# Designing a nanobody against a GFA family protein

The target is a GFA family protein from an unclassified Salinisphaera.

Target sequence: MIEGGCLCGAVRYAIAGALADIQVCHCRSCQKAQGTAFATNIPVARDCFEWRRGQAEICDYESSPGKHRLFCGRCGSPLISRRDDAPDAARVRAGTLDAPVHARIASQAFVAETPCWWPPAADVVCFDGARSETGG

Starting nanobody, numbered sequentially along its chain: EVQLLESGGGLVQPGGSLRLSCAASGRTSNIAIMAWFRQAPGKERELVSEIRFLGRTNYADSVKGRFTISRDNSKNTLYLQMNSLKPEDTAVYYCNAKSYDGIGRYDYWGQGTLVTVSS

Predicted structure:
């Protein structure tokens, strides 16, 4: 069982099974939501994800139609995102996992939106826009 | 891989009780949900009850208040306590486990155990 939570400790979650690799998103919405050059996302099946405590502290912000960003209402830590059109997955922010995290970055999306002060990681599959199966 | 072995089925009179067991072995650390399903002759397999990895439970409306799902994490064993049994509870009961290894989702099924409720 893998655990994580927000900065202040009010919100905690658990994940059953093993972690998938990290998908990075450089889109402007992710930049603003994270306060960084990108978001780190680990896709987790909803059946494998549960809140352990502090669910009443969670704020749900719909940043675009059907895209929900969940964060701790006490400390502001971004925790997960989910999409209404992909209801069987949560996308967990890798930085909220308890250490150590053994997942690696497997892809980077929206690299055309990368801020000039942060180059994308080398030797990782990149997409100018959304991640696709043909981008390899 | 996960292997599931049910036991505890049998013949019981209406109003009686049975306790089903399902022993899980193999990669049990990846199991997110364990469940009991049942299939009566000529009917579709239906969910009876499930228990999630942090202990939250769900029950089909037809069994609420009569059946109790539980598990013993130390033994990797799932239980179904069935009380106040009715003839419509007659079915083959299947243990099910859903697991996730970070890449794929897997369903594992036991062979089933027959429960017959009859005078």
């Amino acid at each position: 069982m893998i655990e994580g939570g927000c900065l202040c400790g009010a919100v905690r979650y658990a994940i059953a099974g093993a972690l998938a690799d990290i998908q990075v998103c450089h889109c402007r919405s992710c930049q603003k939501a994270q306060g960084t050059a990108f978001a780190t996302n680990i896709p987790v099946a909803r059946d494998c994800f549960e809140w352990r405590r502090g669910q009443a502290e969670i704020c749900d912000y719909e940043s675009s139609p059907g895209k929900h960003r969940l964060f701790c209402g006490r400390c502001g830590s971004p925790l997960i995102s989910r999409r209404d059109d992909a209801p069987d997955a949560a996308r967990v922010r890798a930085g909220t996992l308890d250490a150590p995290v053994h997942a690696r970055i497997a892809s980077q999306a929206f690299v055309a939106e990368t801020p000039c002060w942060w180059p994308p990681a080398a030797d990782v599959v990149c997409f100018d826009g959304a991640r696709s199966e043909t981008g390899g | 891989e996960v292997q599931l072995l049910e036991s505890g089925g049998g013949l019981v009179q209406p109003g009686g009780s049975l306790r089903l067991s399902c022993a899980a072995s193999g990669r049990t650390s990846n199991i997110a949900i364990m469940a009991w399903f049942r299939q009566a002759p000529g009917k579709e397999r239906e969910l009876v009850s499930e228990i999630r990895f942090l202990g939250r439970t769900n029950y089909a409306d037809s069994v609420k208040g009569r059946f109790t799902i539980s598990r013993d994490n130390s033994k990797n064993t799932l239980y179904l306590q069935m009380n106040s049994l009715k003839p419509e509870d007659t079915a083959v009961y299947y243990c099910n486990a859903k697991s996730y290894d970070g890449i794929g989702r897997y369903d594992y099924w036991g062979q089933g155990t027959l429960v017959t409720v009859s005078s």

All structures and outcomes described here are computed predictions, and none has been checked in the laboratory.

## CDR1 and the target's Asp47 and Cys48

The first mutant combines p.Ala32Val in CDR1 with p.Asp101Gln in CDR3. In the starting design, Ala32 rests against the target's Cys48, while Asp101 only grazes the target's Ala18. The pair is predicted to improve binding, and this mutant becomes the working design.

Val32 reaches the target's Ala16 as well as Cys48, whereas Gln101 has no lasting partner. Elsewhere, the binder's Ile103 settles on target Ala45, and its Asn30 and Gly102 release target Gly17 and Ala18. Valine's extra nonpolar surface may help, as may removing a negative charge near an acidic site, but the two effects cannot be separated.

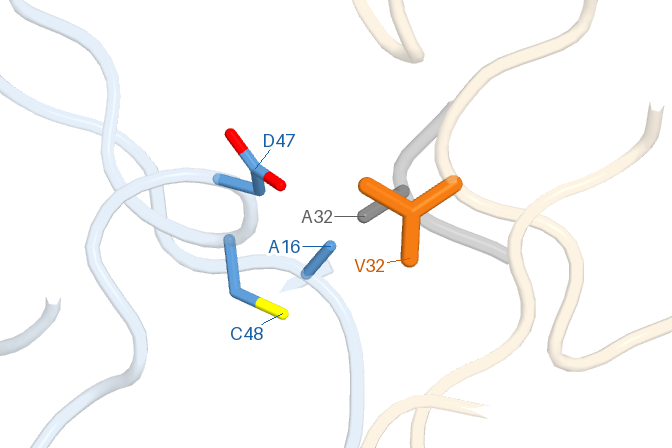
The p.Ala32Val substitution, with the old side chain in gray, the new one in orange, and target Ala16, Asp47 and Cys48 in blue. In every panel, a dashed line is a polar contact in that particular model; the text goes by what most predictions agree on, which may be fewer bonds.

Next come p.Ile33Leu and p.Arg56Asn. Ile33 lies against the target's Asp47, and Arg56, in CDR2, brushes the target's Glu50 and Trp51. This mutant is expected to be a weaker binder and is set aside. Asn56 forms a hydrogen bond with Glu50, but Leu33 hardly reaches Asp47, and the binder's Val32 and Ile103 lose target Cys48 and Ala45, respectively. The lost packing may outweigh the added hydrogen bonding.

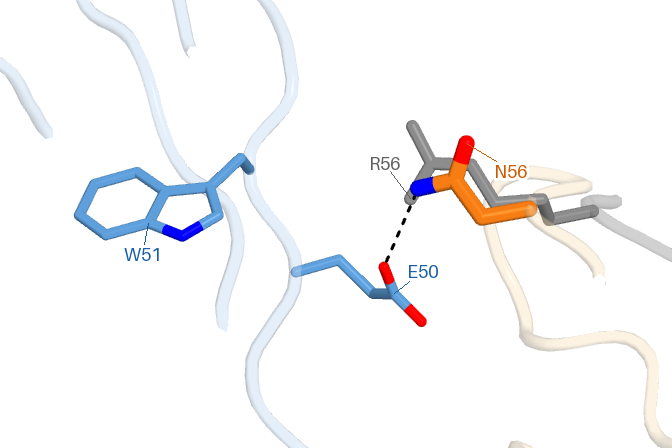
The p.Arg56Asn substitution beside target Glu50 and Trp51.

Made alone, p.Ile33Leu swaps the side chain touching target Asp47 for its isomer. The change is predicted to impair binding, so Ile33 stays. Leu33 makes no sustained contact, and the binder's Leu54 and Ile103 come away from the target's Arg52 and Ala45. Shape seems to matter here: isoleucine branches closer to the backbone, which may hold it against the target in a way leucine cannot copy.

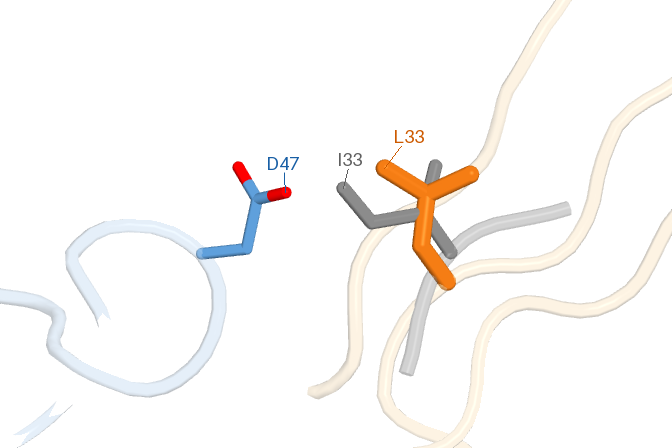
The p.Ile33Leu substitution beside target Asp47.

With p.Val32Ile, one carbon is added to a side chain that touches the target's Ala16 and Cys48. The expected result is a weaker binder, and valine is retained. Ile32 keeps both contacts, but the binder's Phe53 loses target Ile15 and its Leu54 loses target Arg52. The extra bulk may nudge neighboring CDR2 out of place.

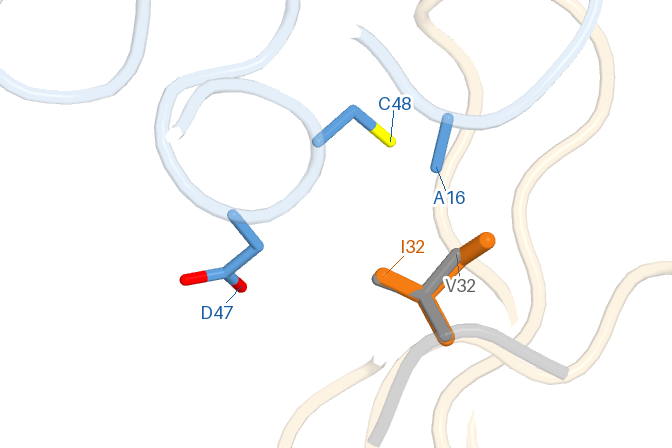
The p.Val32Ile substitution with target Ala16, Asp47 and Cys48.

## CDR2 and the surface around the target's Ala14 and Glu50

The substitutions p.Phe53Tyr and p.Leu54Phe alter adjacent CDR2 residues. Phe53 covers a broad target patch made of Met1, Ala14, Ile15, Ala16, Cys48, Phe49 and Glu50, while Leu54 meets the target's Met1, Ala14, Glu50 and Arg52. Predicted binding is about the same, and the working design stands.

The nanobody nevertheless shifts. Tyr53 keeps only Met1 and Ala16, and Phe54 takes over much of the patch. The binder's Arg52 loses its salt bridge to target Glu50, while its Tyr100 gains a backbone hydrogen bond with target Ala18. These gains and losses appear to cancel.

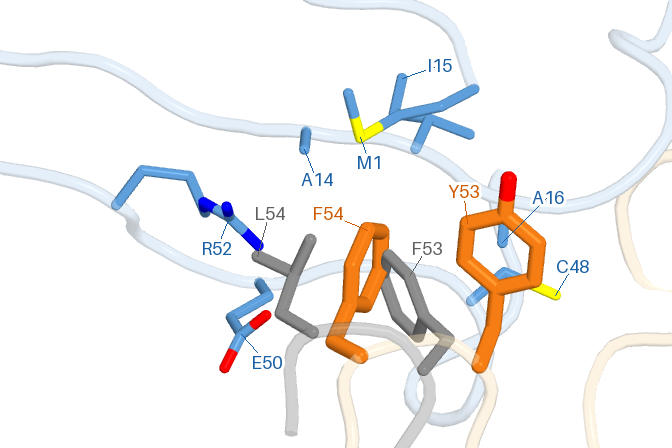
The p.Phe53Tyr and p.Leu54Phe substitutions with target Met1, Ala14, Ile15, Ala16, Cys48, Glu50 and Arg52.

Another mutant pairs p.Val32Phe with p.Arg52Asn. Val32 sits against target Ala16 and Cys48. The binder's Arg52 forms salt bridges with target Asp47 and Glu50, plus a hydrogen bond to the Asp47 backbone. Binding is predicted to be severely impaired, and neither substitution is kept. The mutant cannot be placed reliably on the target, so its contacts are unknown. Short, neutral asparagine is unlikely to bridge both acids, and phenylalanine may crowd position 32; either could be responsible.

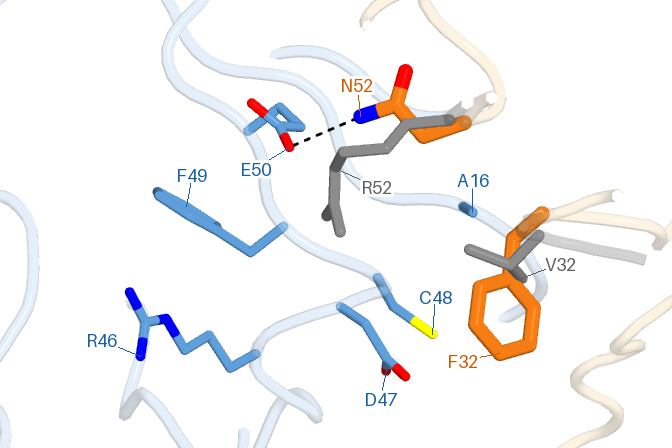
The p.Val32Phe and p.Arg52Asn substitutions with target Ala16 and Arg46 through Glu50.

The single substitution p.Phe53Trp enlarges the ring lying across target Met1, Ala14 to Ala16 and Cys48 to Glu50. It is expected to leave binding essentially unchanged, so Phe53 remains. Trp53 covers most of the same surface and adds a hydrogen bond to the backbone of target Asp47. The binder's Ile103 also gains contacts, but its Val32 loses target Ala16 and its Leu54 loses target Met1 and Ala14. The larger ring seems to fit at its neighbors' expense.

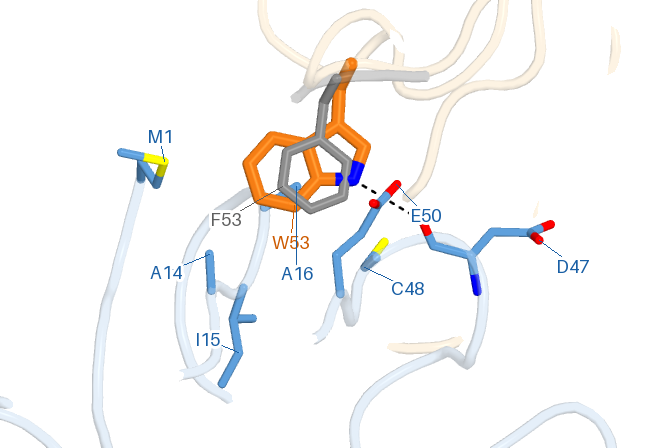
The p.Phe53Trp substitution with target Met1, Ala14, Ile15, Ala16, Asp47, Cys48 and Glu50.

In p.Arg56Gln with p.Gly102Asn, both original residues make only glancing contact: Arg56 with target Glu50 and Trp51, and Gly102 with target Ala45. The mutant is expected to be a weaker binder and is dropped. Gln56 hydrogen-bonds to Glu50, and Asn102 skims target Ala20. These contacts do not explain the decline, though losing a positive charge or glycine's backbone freedom might.

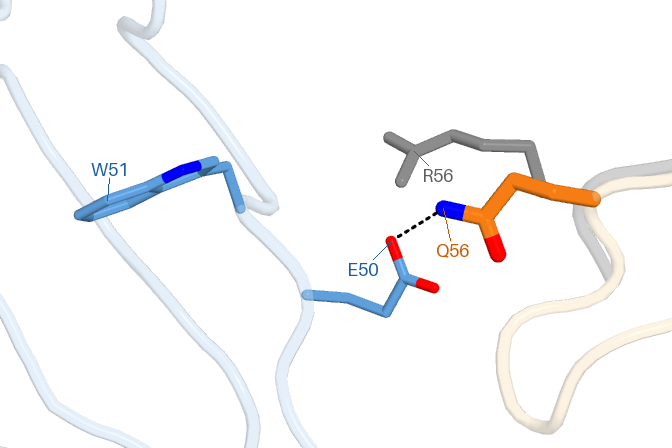
The p.Arg56Gln substitution beside target Glu50 and Trp51.

## Nonpolar contacts across the three loops

In CDR3, p.Ile103Met replaces an isoleucine that leans on the target's Ala45. This substitution is predicted to improve binding and joins the working design. Met103 keeps Ala45 and extends to target Val44 and Ala89, although the binder's Val32 slips off target Ala16. Methionine is longer, unbranched and flexible, which probably lets it follow a nonpolar surface that isoleucine covers only in part.

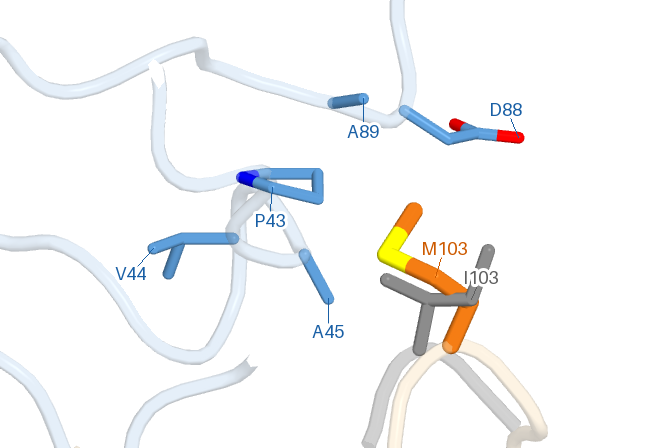
The p.Ile103Met substitution with target Pro43, Val44, Ala45, Asp88 and Ala89.

The next mutant carries p.Val32Tyr and p.Phe53Leu. Val32 now touches target Asp47 and Cys48, and Phe53 still spans its broad patch around target Ile15 and Phe49. A much weaker binder is expected, and the pair is discarded. No dependable bound arrangement emerges. Leucine lacks the wide, flat face of an aromatic ring, and tyrosine may be too large where even isoleucine is disfavored, but the blame cannot be divided between them.

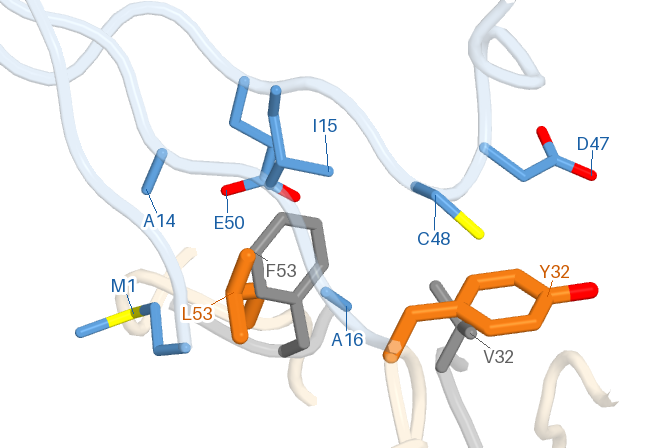
The p.Val32Tyr and p.Phe53Leu substitutions with target Met1, Ala14, Ile15, Ala16, Asp47, Cys48 and Glu50.

Two nonpolar residues become polar with p.Ile33Lys and p.Leu54Asn. Ile33 contacts target Asp47, and Leu54 contacts target Met1, Ala14, Glu50 and Arg52. Together the changes are predicted to impair binding, leaving the working design as it is.

Lys33 forms a salt bridge with Asp47, but the binder's Arg52 loses its own, so one ion pair simply replaces another. Asn54 hydrogen-bonds to Glu50 while giving up leucine's other partners, and the binder's Phe53 loses Ala14. The new polar contacts probably do not repay the lost CDR2 packing.

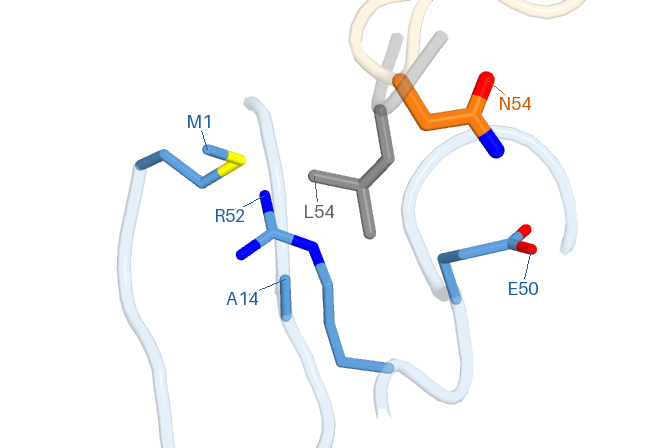
The p.Leu54Asn substitution with target Met1, Ala14, Glu50 and Arg52.

The pair p.Phe53Ser and p.Tyr100Met changes two aromatic residues. Phe53 occupies its usual patch, while Tyr100 lies over target Ala45, Asp47 and Cys48 and hydrogen-bonds to Asp47. The prediction is a large loss of binding, so both rings stay. With no trustworthy model of the mutant complex, the cause can only be inferred: serine is too small to cover the patch, and methionine has no hydroxyl to offer Asp47.

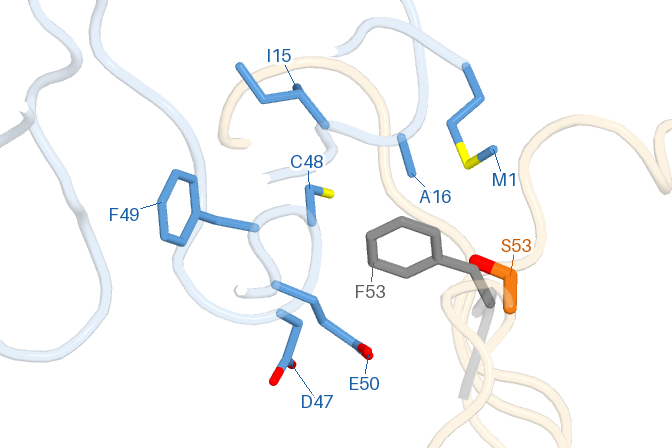
The p.Phe53Ser substitution, overlaid on the working design's pose, with target Met1, Ile15, Ala16 and Asp47 through Glu50.

## The target's acidic residues and the interface rim

Within CDR3, p.Lys98Arg is combined with p.Gly104Tyr. Lys98 only just reaches the target's Asp47, and Gly104 has no consistent contact. This mutant is expected to be a stronger binder and becomes the working design. Arg98 forms a salt bridge with Asp47, and the binder's Met103 adds target Pro43, while Tyr104 finds no stable partner. Arginine's longer reach and broad charged group offer a plausible explanation, though Tyr104 could contribute by shaping the loop.

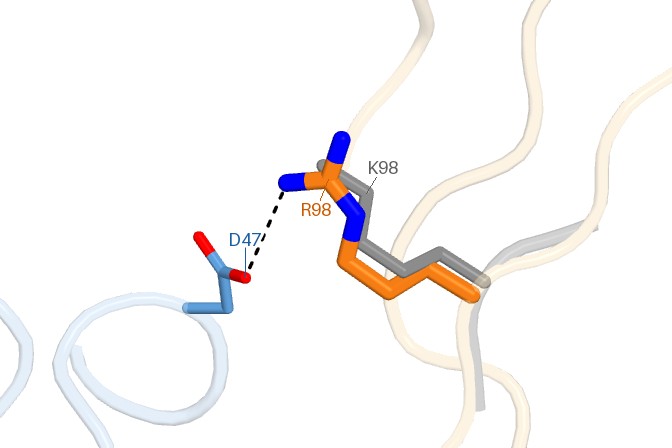
The p.Lys98Arg substitution beside target Asp47.

With p.Arg56Val and p.Tyr100Arg, one arginine is removed and another introduced. In the working design, Arg56 now has a salt bridge to target Glu50, and Tyr100 retains its contacts with target Ala45, Asp47 and Cys48. The combination is predicted to impair binding sharply and is not adopted.

Val56 scarcely meets Glu50. Arg100 touches the same residues as tyrosine and forms a salt bridge with Asp47, but the binder's Arg52 loses both its salt bridge and its backbone hydrogen bond to that residue. Another arginine may overcrowd Asp47 just as Glu50 loses a partner.

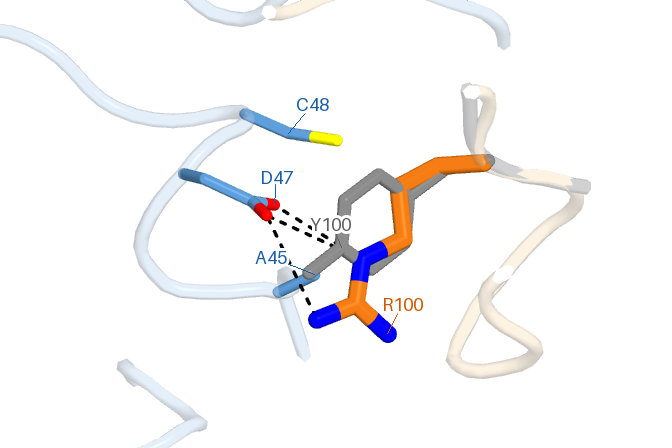
The p.Tyr100Arg substitution with target Ala45, Asp47 and Cys48.

The substitutions p.Arg56Ser and p.Arg98Asp replace arginines paired with target Glu50 and Asp47, respectively. This is expected to be a far weaker binder, and both arginines are retained. Its position on the target is too uncertain to read contacts from. Neither new side chain can form a salt bridge with an acid, and Asp98 would probably repel Asp47.

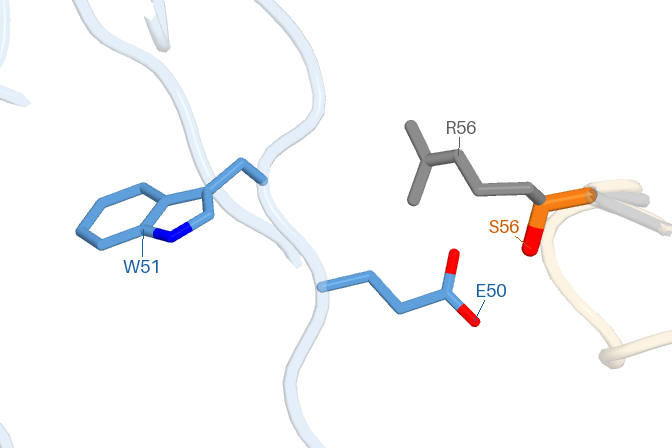
The p.Arg56Ser substitution, overlaid on the working design's pose, with target Glu50 and Trp51.

Back in CDR1, p.Asn30Asp puts a negative charge on a residue that no longer has a regular target partner. Little or no change in binding is predicted, and Asn30 stays. Asp30 also makes no persistent contact, so its charge is presumably too far from the target's acids to matter.

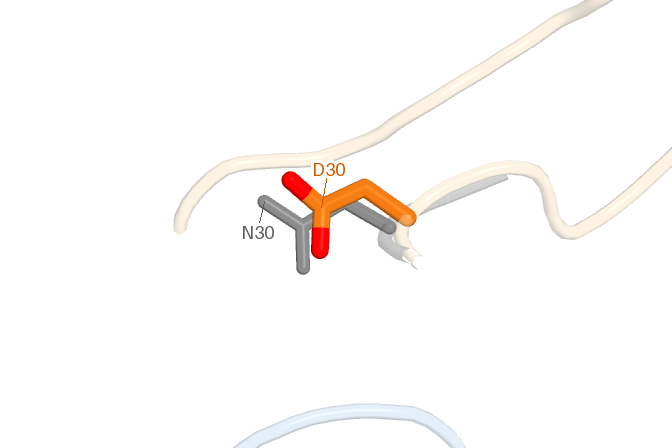
The p.Asn30Asp substitution, with no target residue near enough to be drawn.

On its own, p.Tyr100Ile replaces the ring that covers target Ala45, Asp47 and Cys48 and hydrogen-bonds to Asp47. It is predicted to impair binding greatly, so tyrosine is kept. Ile100 holds on to Cys48 alone, and the binder's Arg52 loses its hydrogen bond to the Asp47 backbone. Hydrophobicity alone appears insufficient here; tyrosine's reach, flat face and hydroxyl probably work together.

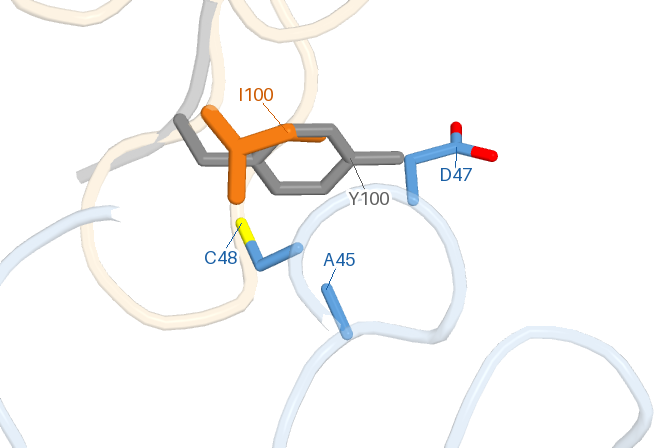
The p.Tyr100Ile substitution with target Ala45, Asp47 and Cys48.

## The interface as a whole

The best design carries p.Ala32Val, p.Lys98Arg, p.Asp101Gln, p.Ile103Met and p.Gly104Tyr. It is expected to be a much stronger binder than the starting nanobody, and its interface is modelled with confidence.

Final sequence: EVQLLESGGGLVQPGGSLRLSCAASGRTSNIVIMAWFRQAPGKERELVSEIRFLGRTNYADSVKGRFTISRDNSKNTLYLQMNSLKPEDTAVYYCNARSYQGMYRYDYWGQGTLVTVSS

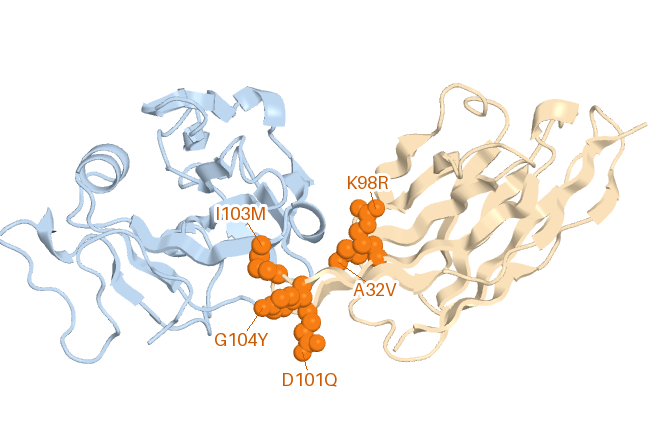
The final complex, with the target in pale blue, the binder in pale orange, and side chains that differ from the start as orange spheres.

For this target, the predictions favor well-placed positive charge flanked by nonpolar packing. The binder's Arg52 bridges target Asp47 and Glu50, supported by its Arg98 at Asp47 and its Arg56 at Glu50. Binder position 100 favors tyrosine, which both covers Asp47 and hydrogen-bonds to it.

Around that center, the models prefer an aromatic ring at binder position 53, where phenylalanine and tryptophan do about equally well, and a hydrophobic neighbor at 54. Methionine at 103 suits the target's Pro43 to Ala45 and Ala89. In CDR1, valine at 32 and isoleucine at 33 are favored over even close relatives.

The changes to avoid are extra bulk at 32, leucine at 33 and isoleucine at 100. Paired substitutions also argue, less directly, against removing the ring at 53, replacing the interface arginines, or adding positive side chains that displace the binder's Arg52 from target Asp47. A new hydrogen bond or salt bridge is no guarantee of better predicted binding, especially when it costs contacts already in place.